Q: Which surface of the target does this minibinder cover?

A: The target is a DUF5333 domain-containing protein from Rhodobacterales, and the binder lays two helices and its tail across a mostly helical face, where hydrophobic side chains lie beside charged ones. Every structure and effect on binding here comes from computation, not experiment.

Q: The target sequence is: MRLMMTALLGLGLLAAPVSAKPPLREVAAIDDALLDVGIADAIRDHCPTIEARLIKATAFLWRLKGQANDLGYTDAEIDAYRKSDAEKERLKARGRAFFKARGVDTSDPQSYCALGLEEIQKQSRIGSLLRAK

The 74-residue starting binder is: DESVVTEDERREYAGFARFAFRILAKLNGGDERAALREIERKLREARREGGAAGLRAAVDALYREVLSALFPRD

In silico complex, binder last:
């Protein structure tokens, strides 16, 4: 009986039963995939010899929205996530960290090209969205 | 030869345009057929006015619009 009373107080603070569904920024399957799209897009923006695989990239984004729906997120929740300036800035910061860790110099377009070719060659998710010209 | 739109580019641009109109119409609540006609008109005008470079620029702008509609970067 003492354990239930103590656990209920502790669980009451930790348990938010109406928030069993985490925000989309905490759903790695969605947030990490979006990050990869953003990284691929930044690579093609900075590297003139790499282009997007337009059909594949667009289909990937559409499937990602469908995956969020399948996980129980409404179109309104997805729309709020995609329009959020805070989420955009957070994903951009994750992208900058990725580029830094991979040795990309943001003032040198050729370092983006080297990274993009590496991703294409190893057939990563990022590379699957890109094509060398 | 950047002055020529290749057959592979034409096929990819056509496939992309046909995919993009569904996404943009669905997200913006518009008529799919009207959205397709408008995209095709814009691409034809861009090709007519700026040749291969004009078409590629318009396709790139359409791709950025799709990115912004689905998961905006800026």
């Amino acid at each position: 009986m003492r354990l239930m009373m103590t656990a209920l107080l502790g669980l009451g603070l930790l348990a938010a039963p109406v928030s069993a569904k985490p925000p989309l920024r905490e759903v790695a399957a969605i947030d990490d995939a979006l990050l990869d799209v953003g990284i691929a897009d930044a690579i093609r923006d900075h590297c003139p010899t790499i282009e997007a695989r337009l059909i594949k990239a667009t289909a990937f984004l559409w499937r990602l929205k469908g995956q969020a729906n399948d996980l129980g997120y409404t179109d309104a929740e997805i729309d709020a996530y995609r329009k959020s300036d805070a989420e955009k800035e957070r994903l951009k910061a994750r992208g900058r960290a990725f580029f830094k860790a991979r040795g990309v110099d943001t003032s040198d377009p050729q370092s983006y090209c080297a990274l993009g070719l590496e991703e294409i060659q190893k057939q990563s998710r990022i590379g699957s969205l890109l094509r060398a010209k | 030869d950047e002055s020529v739109v290749t057959e592979d580019e034409r096929r990819e641009y056509a496939g992309f345009a046909r995919f993009a109109f569904r996404i943009l119409a669905k997200l913006n609540g518009g008529d799919e057929r009207a959205a397709l006609r408008e995209i095709e008109r814009k691409l034809r005008e861009a090709r007519r006015e700026g040749g291969a470079a004009g078409l590629r620029a318009a396709v790139d702008a359409l791709y950025r619009e799709v990115l912004s509609a689905l998961f905006p970067r800026d």

What does R73L do in the binder's tail?

A: R73 forms a salt bridge with target D41. Leucine is favored by the calculation, and this candidate becomes the current lead. L73 rests against target L34, suggesting that nonpolar contact is worth more here than the charge pair.

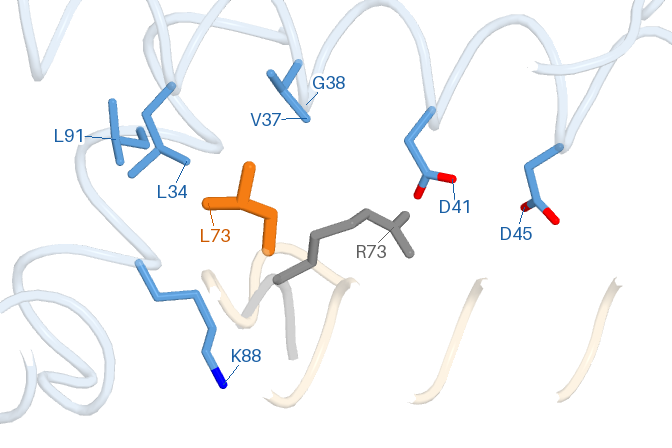
R73L is shown with the old side chain gray, the new one orange and target residues, including L34, V37 and D41, blue. The close-ups each come from a single predicted structure, whose polar contacts are dashed; the description keeps to bonds found in a majority of the models.

Q: What about L27I together with R64W?

A: L27, in helix 1, grazes target K65, while R64, in helix 3, pairs with target D45 near R44. Predicted affinity is far lower, and no reliable binding mode emerges. Losing the salt bridge may contribute, but the two substitutions cannot be judged separately.

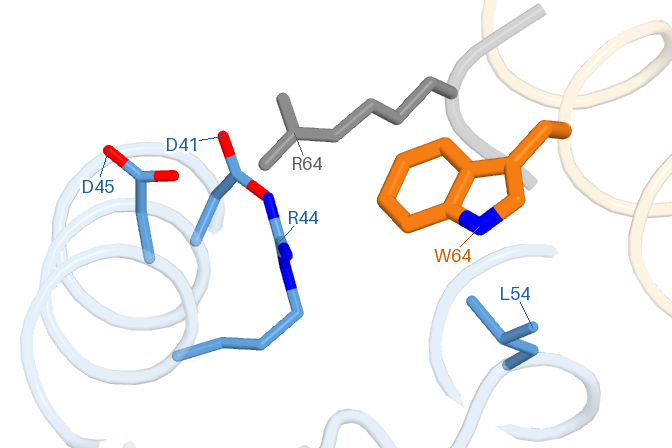
R64W is shown with target D41, R44, D45 and L54.

Q: And I23E, in helix 1?

A: I23 lies against target W62. Glutamate is expected to reduce affinity sharply. The binder's placement becomes uncertain, probably because a carboxylate makes a poor cover for the indole ring.

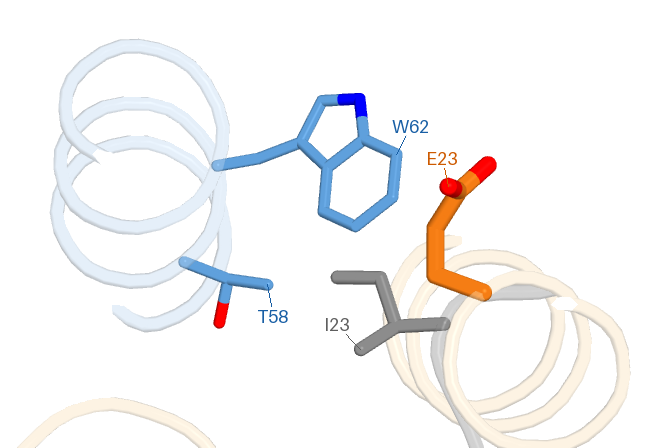
I23E is laid onto the earlier design's pose, beside target T58 and W62.

Q: How does A69Q fare, near the end of helix 3?

A: A69 hydrogen-bonds to target R82 through its backbone. Predicted affinity is about the same, so alanine stays. Q69 keeps the bond, which needs no particular side chain.

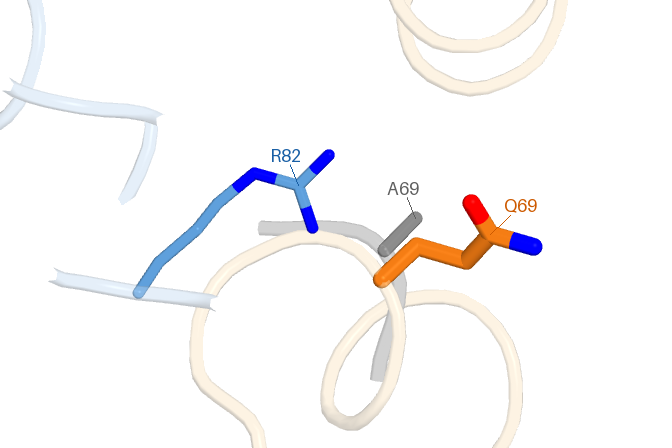
A69Q is shown with target R82.

Q: And A69D, at the same position?

A: The starting contact is again the backbone bond to target R82. Aspartate is strongly disfavored by the calculation, leaving no dependable pose. Since glutamine is tolerated, the likely trouble is aspartate's charge or its poor fit in a helix.

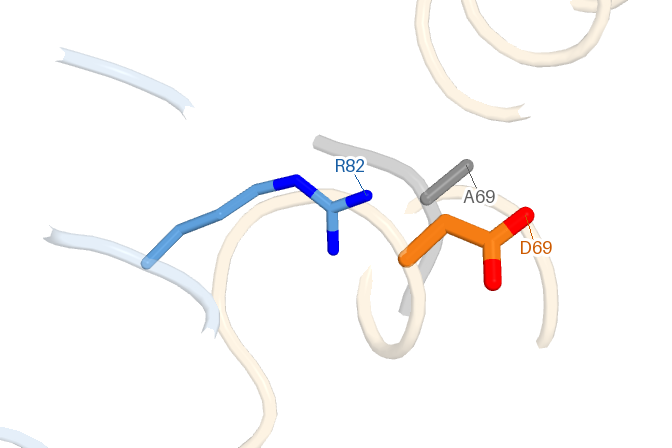
A69D is shown with target R82.

Q: What happens with E12T, in helix 1?

A: E12 hydrogen-bonds to the backbone of target L54, touches L54 and I55, and forms a salt bridge with R131. Threonine is predicted to diminish binding greatly. The complex cannot be modelled with confidence; a short, neutral side chain presumably cannot replace those polar links.

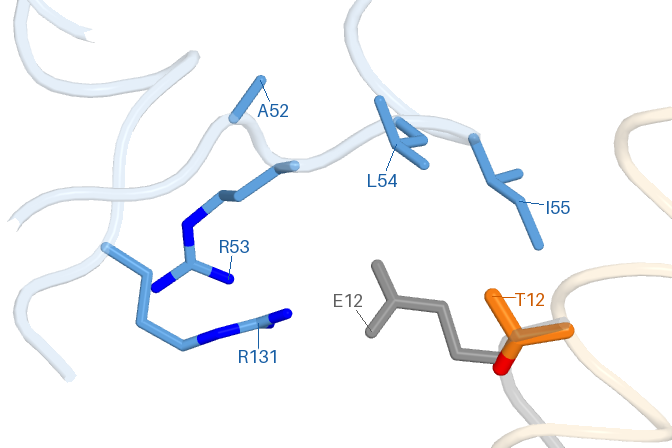
E12T is shown with target L54, I55 and R131.

Q: What about its neighbor, with Y13E?

A: Y13 leans on target L54. Predicted affinity is much lower with glutamate, and the binder has no convincing placement. A charge beside that leucine is plausibly the cost.

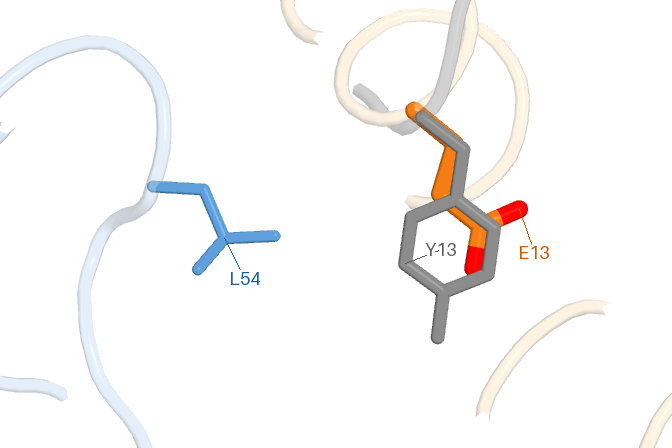
Y13E is shown with target L54.

Q: Further along helix 1, what does F19L do?

A: In the current lead, F19 contacts target I55, T58 and A59. Leucine is expected to enhance affinity and is carried forward with L73. It keeps T58 and A59 but gives up I55. It may fit more easily against the target helix, though the contacts alone do not explain the gain.

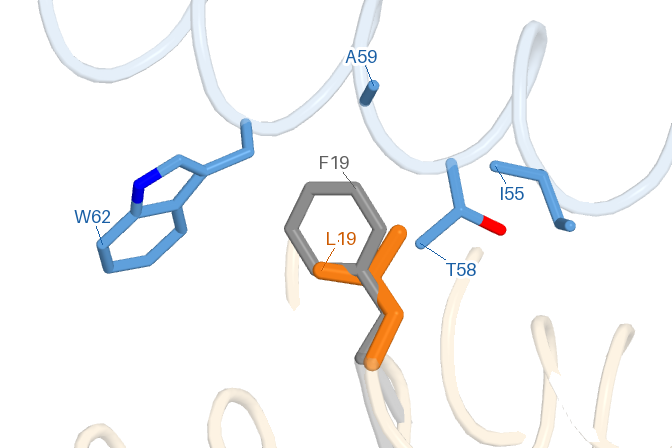
F19L is shown with target I55, T58, A59 and W62.

Q: And F71A, in the tail?

A: F71 reaches target L34, L61, L64, K65, I78 and Y81. Alanine is predicted to boost binding greatly, making this candidate the current lead. A71 retains only L34, but binder P72 gains target E87 and L91, and binder L70 gains K65. Meanwhile, binder Y63, L67 and A69 lose their respective contacts with target A52, L61 and R82. Removing the ring may let the tail settle better, so a residue with many contacts is not necessarily the best fit.

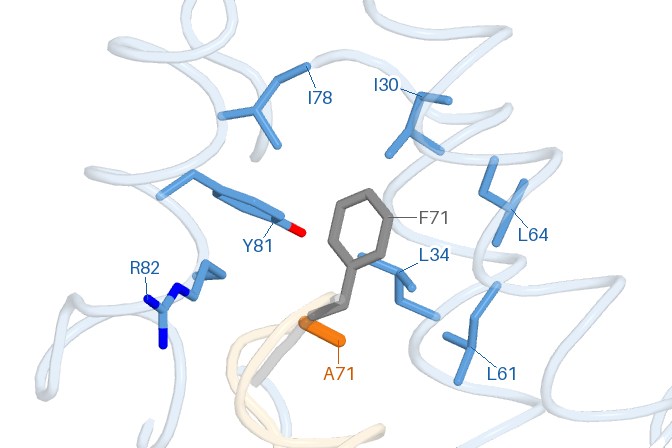
F71A is shown with target L34, L61, L64, I78 and Y81.

Q: What does G15Y do in helix 1?

A: G15 only brushes target I55. Predicted affinity is essentially unchanged, and glycine stays. Y15 lies against I55 and binder Y63 regains target A52, but this extra contact apparently adds little.

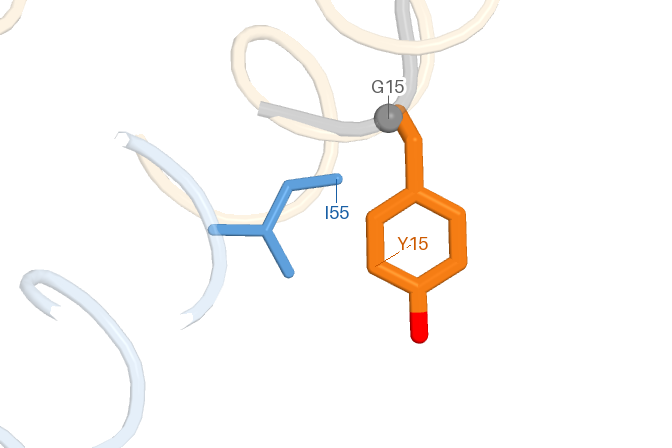
G15Y is shown with target I55.

Q: What about A34E, in the binder's helix 2?

A: A34 has no lasting contact with the target. The calculation is indifferent, so the current lead stands. E34 makes none either, which probably explains the result.

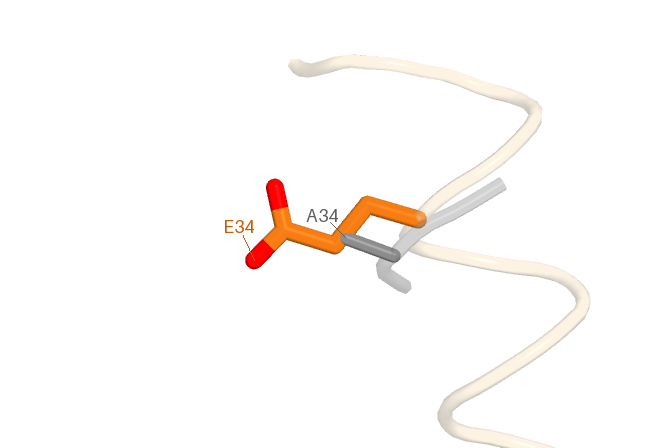
A34E is shown, with no target residue close enough to draw.

Q: How does R64E fare?

A: In the current lead, R64 forms salt bridges with target D41 and D45, despite the like charge of R44 nearby. Glutamate is expected to reduce affinity severely, and no trustworthy pose results. It likely turns attraction to both aspartates into repulsion. The earlier candidate containing R64W also lacks this positive charge.

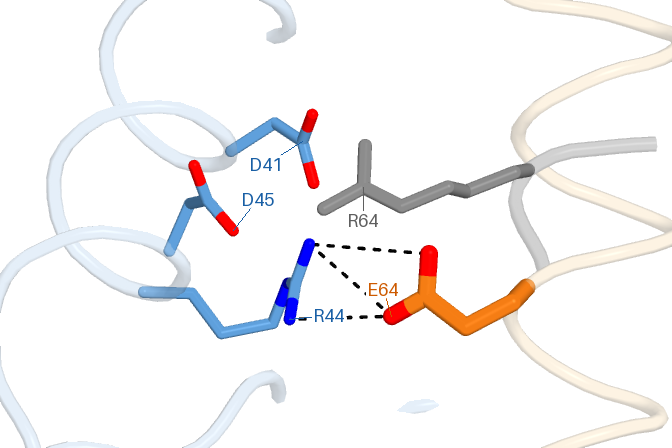
R64E is shown with target D41, R44 and D45.

Q: Back in helix 1, what about Y13L?

A: Y13 still rests on target L54. Predicted affinity holds about level, and tyrosine is kept. L13 only skims L54, and binder E12 loses its hydrogen bond to that residue's backbone. The ring thus seems dispensable, which points to charge as the problem with Y13E.

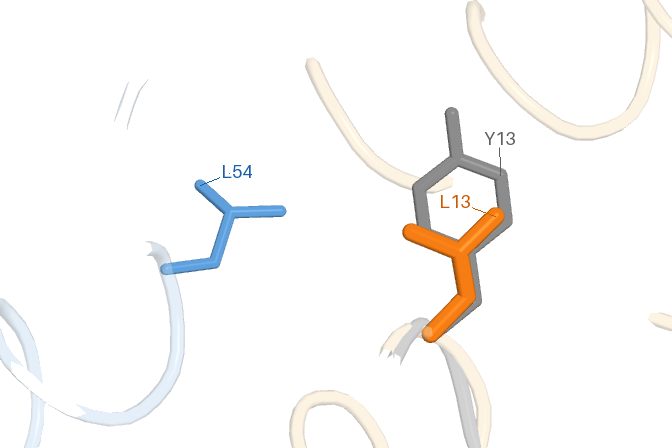
Y13L is shown with target L54.

Q: What happens when F21A is combined with A34E?

A: Neither F21, in helix 1, nor A34 touches the target consistently. The pair is favored by the calculation, and both enter the current lead. The new residues also stay off the interface, while binder Y63 gains target A52 and binder L70 loses K65. A34E alone is neutral, which implicates F21A or the combination, but the contacts offer no clear reason.

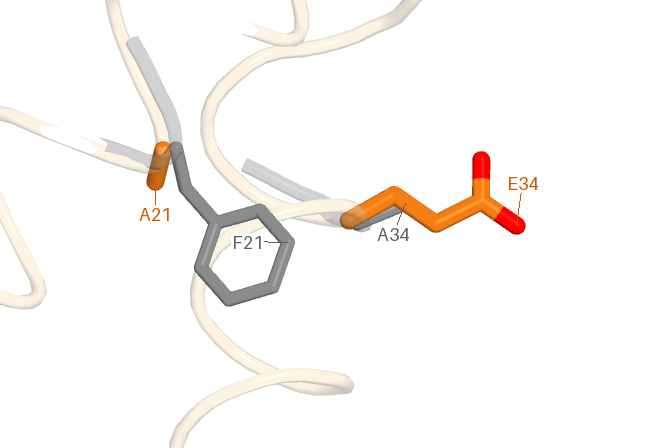
F21A and A34E are shown, with no target residue close enough to draw.

Q: And L19M?

A: L19 sits against target T58 and A59. Predicted affinity is similar, so leucine remains. M19 adds target I55 and binder D74 pairs with target K92, while binder V66 loses T58. As with phenylalanine, reaching I55 seems to bring no net benefit.

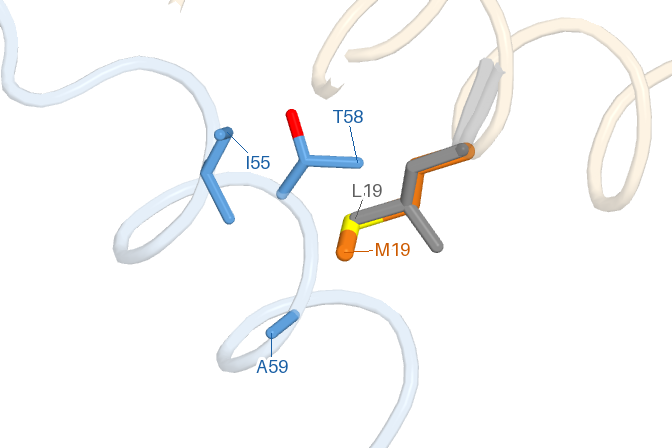
L19M is shown with target I55, T58 and A59.

Q: What does S68W do in helix 3?

A: The backbone of S68 hydrogen-bonds to target R82. Tryptophan is neither favored nor disfavored by the calculation and is not kept. The bond persists, binder L70 regains target K65, and binder V66 loses T58. The backbone probably matters more here than the side chain.

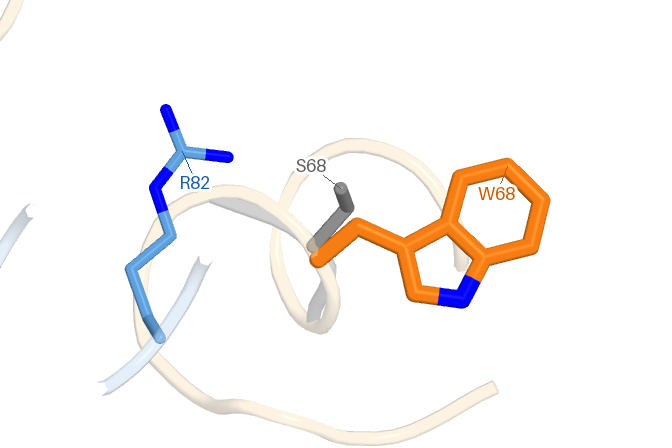
S68W is shown with target R82.

Q: What about Y63F with S68N?

A: Y63, also in helix 3, contacts target R44, A52, L54 and A57, and S68 has its bond to R82. Predicted affinity is about the same, so neither substitution is adopted. F63 keeps all but A52, and N68 keeps the bond. Target L34 trades binder A71 for P72, binder D74 pairs with target K92, and binder V66 loses T58. The ring appears to do most of the work at position 63, although the substitutions could offset each other.

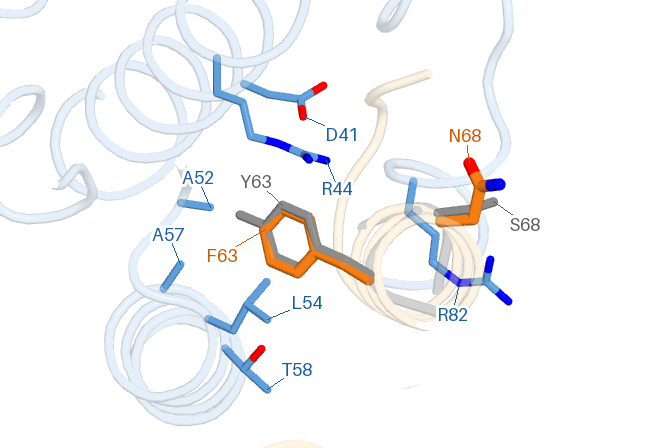
Y63F and S68N are shown with target R44, A52, L54, A57 and R82.

Q: Which candidate ranks highest overall?

A: The one carrying F19L, F21A, A34E, F71A and R73L. Its interface is modelled with confidence, and its predicted affinity is far higher than the starting binder's.

Its sequence is: DESVVTEDERREYAGFARLAARILAKLNGGDEREALREIERKLREARREGGAAGLRAAVDALYREVLSALAPLD

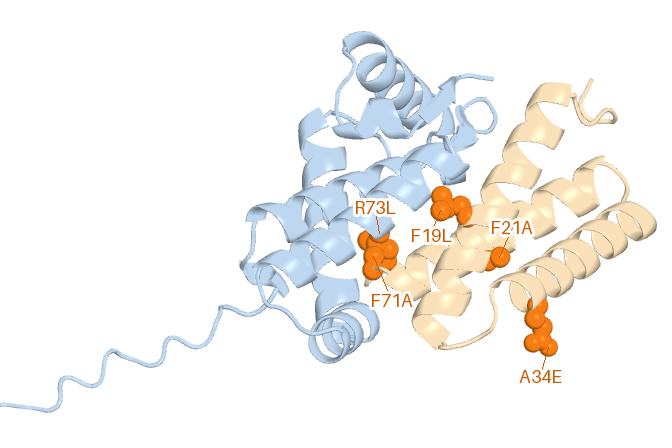
The whole final complex is shown with the target pale blue, the binder pale orange and side chains that differ from the start as orange spheres.

Q: What does this target want from a binder?

A: The predictions favor a hydrophobic center with matched charges around it. Binder F16, L19, I23, Y63 and L70 cover the target from L54 to W62. Binder E12 meets target R131 and the L54 backbone, binder R64 meets D41 and D45, and binder D60 meets R44. For F16, D60 and L70, the evidence is modelled contacts alone.

On the binder, the calculation prefers leucine or methionine to phenylalanine at 19, a small residue at 71, and leucine at 73, which ends up against target V37 and G38. Positions 15 and 68 accept bulk without benefit. The predictions argue against threonine in place of E12, and against acidic side chains at 13, 23, 64 and 69.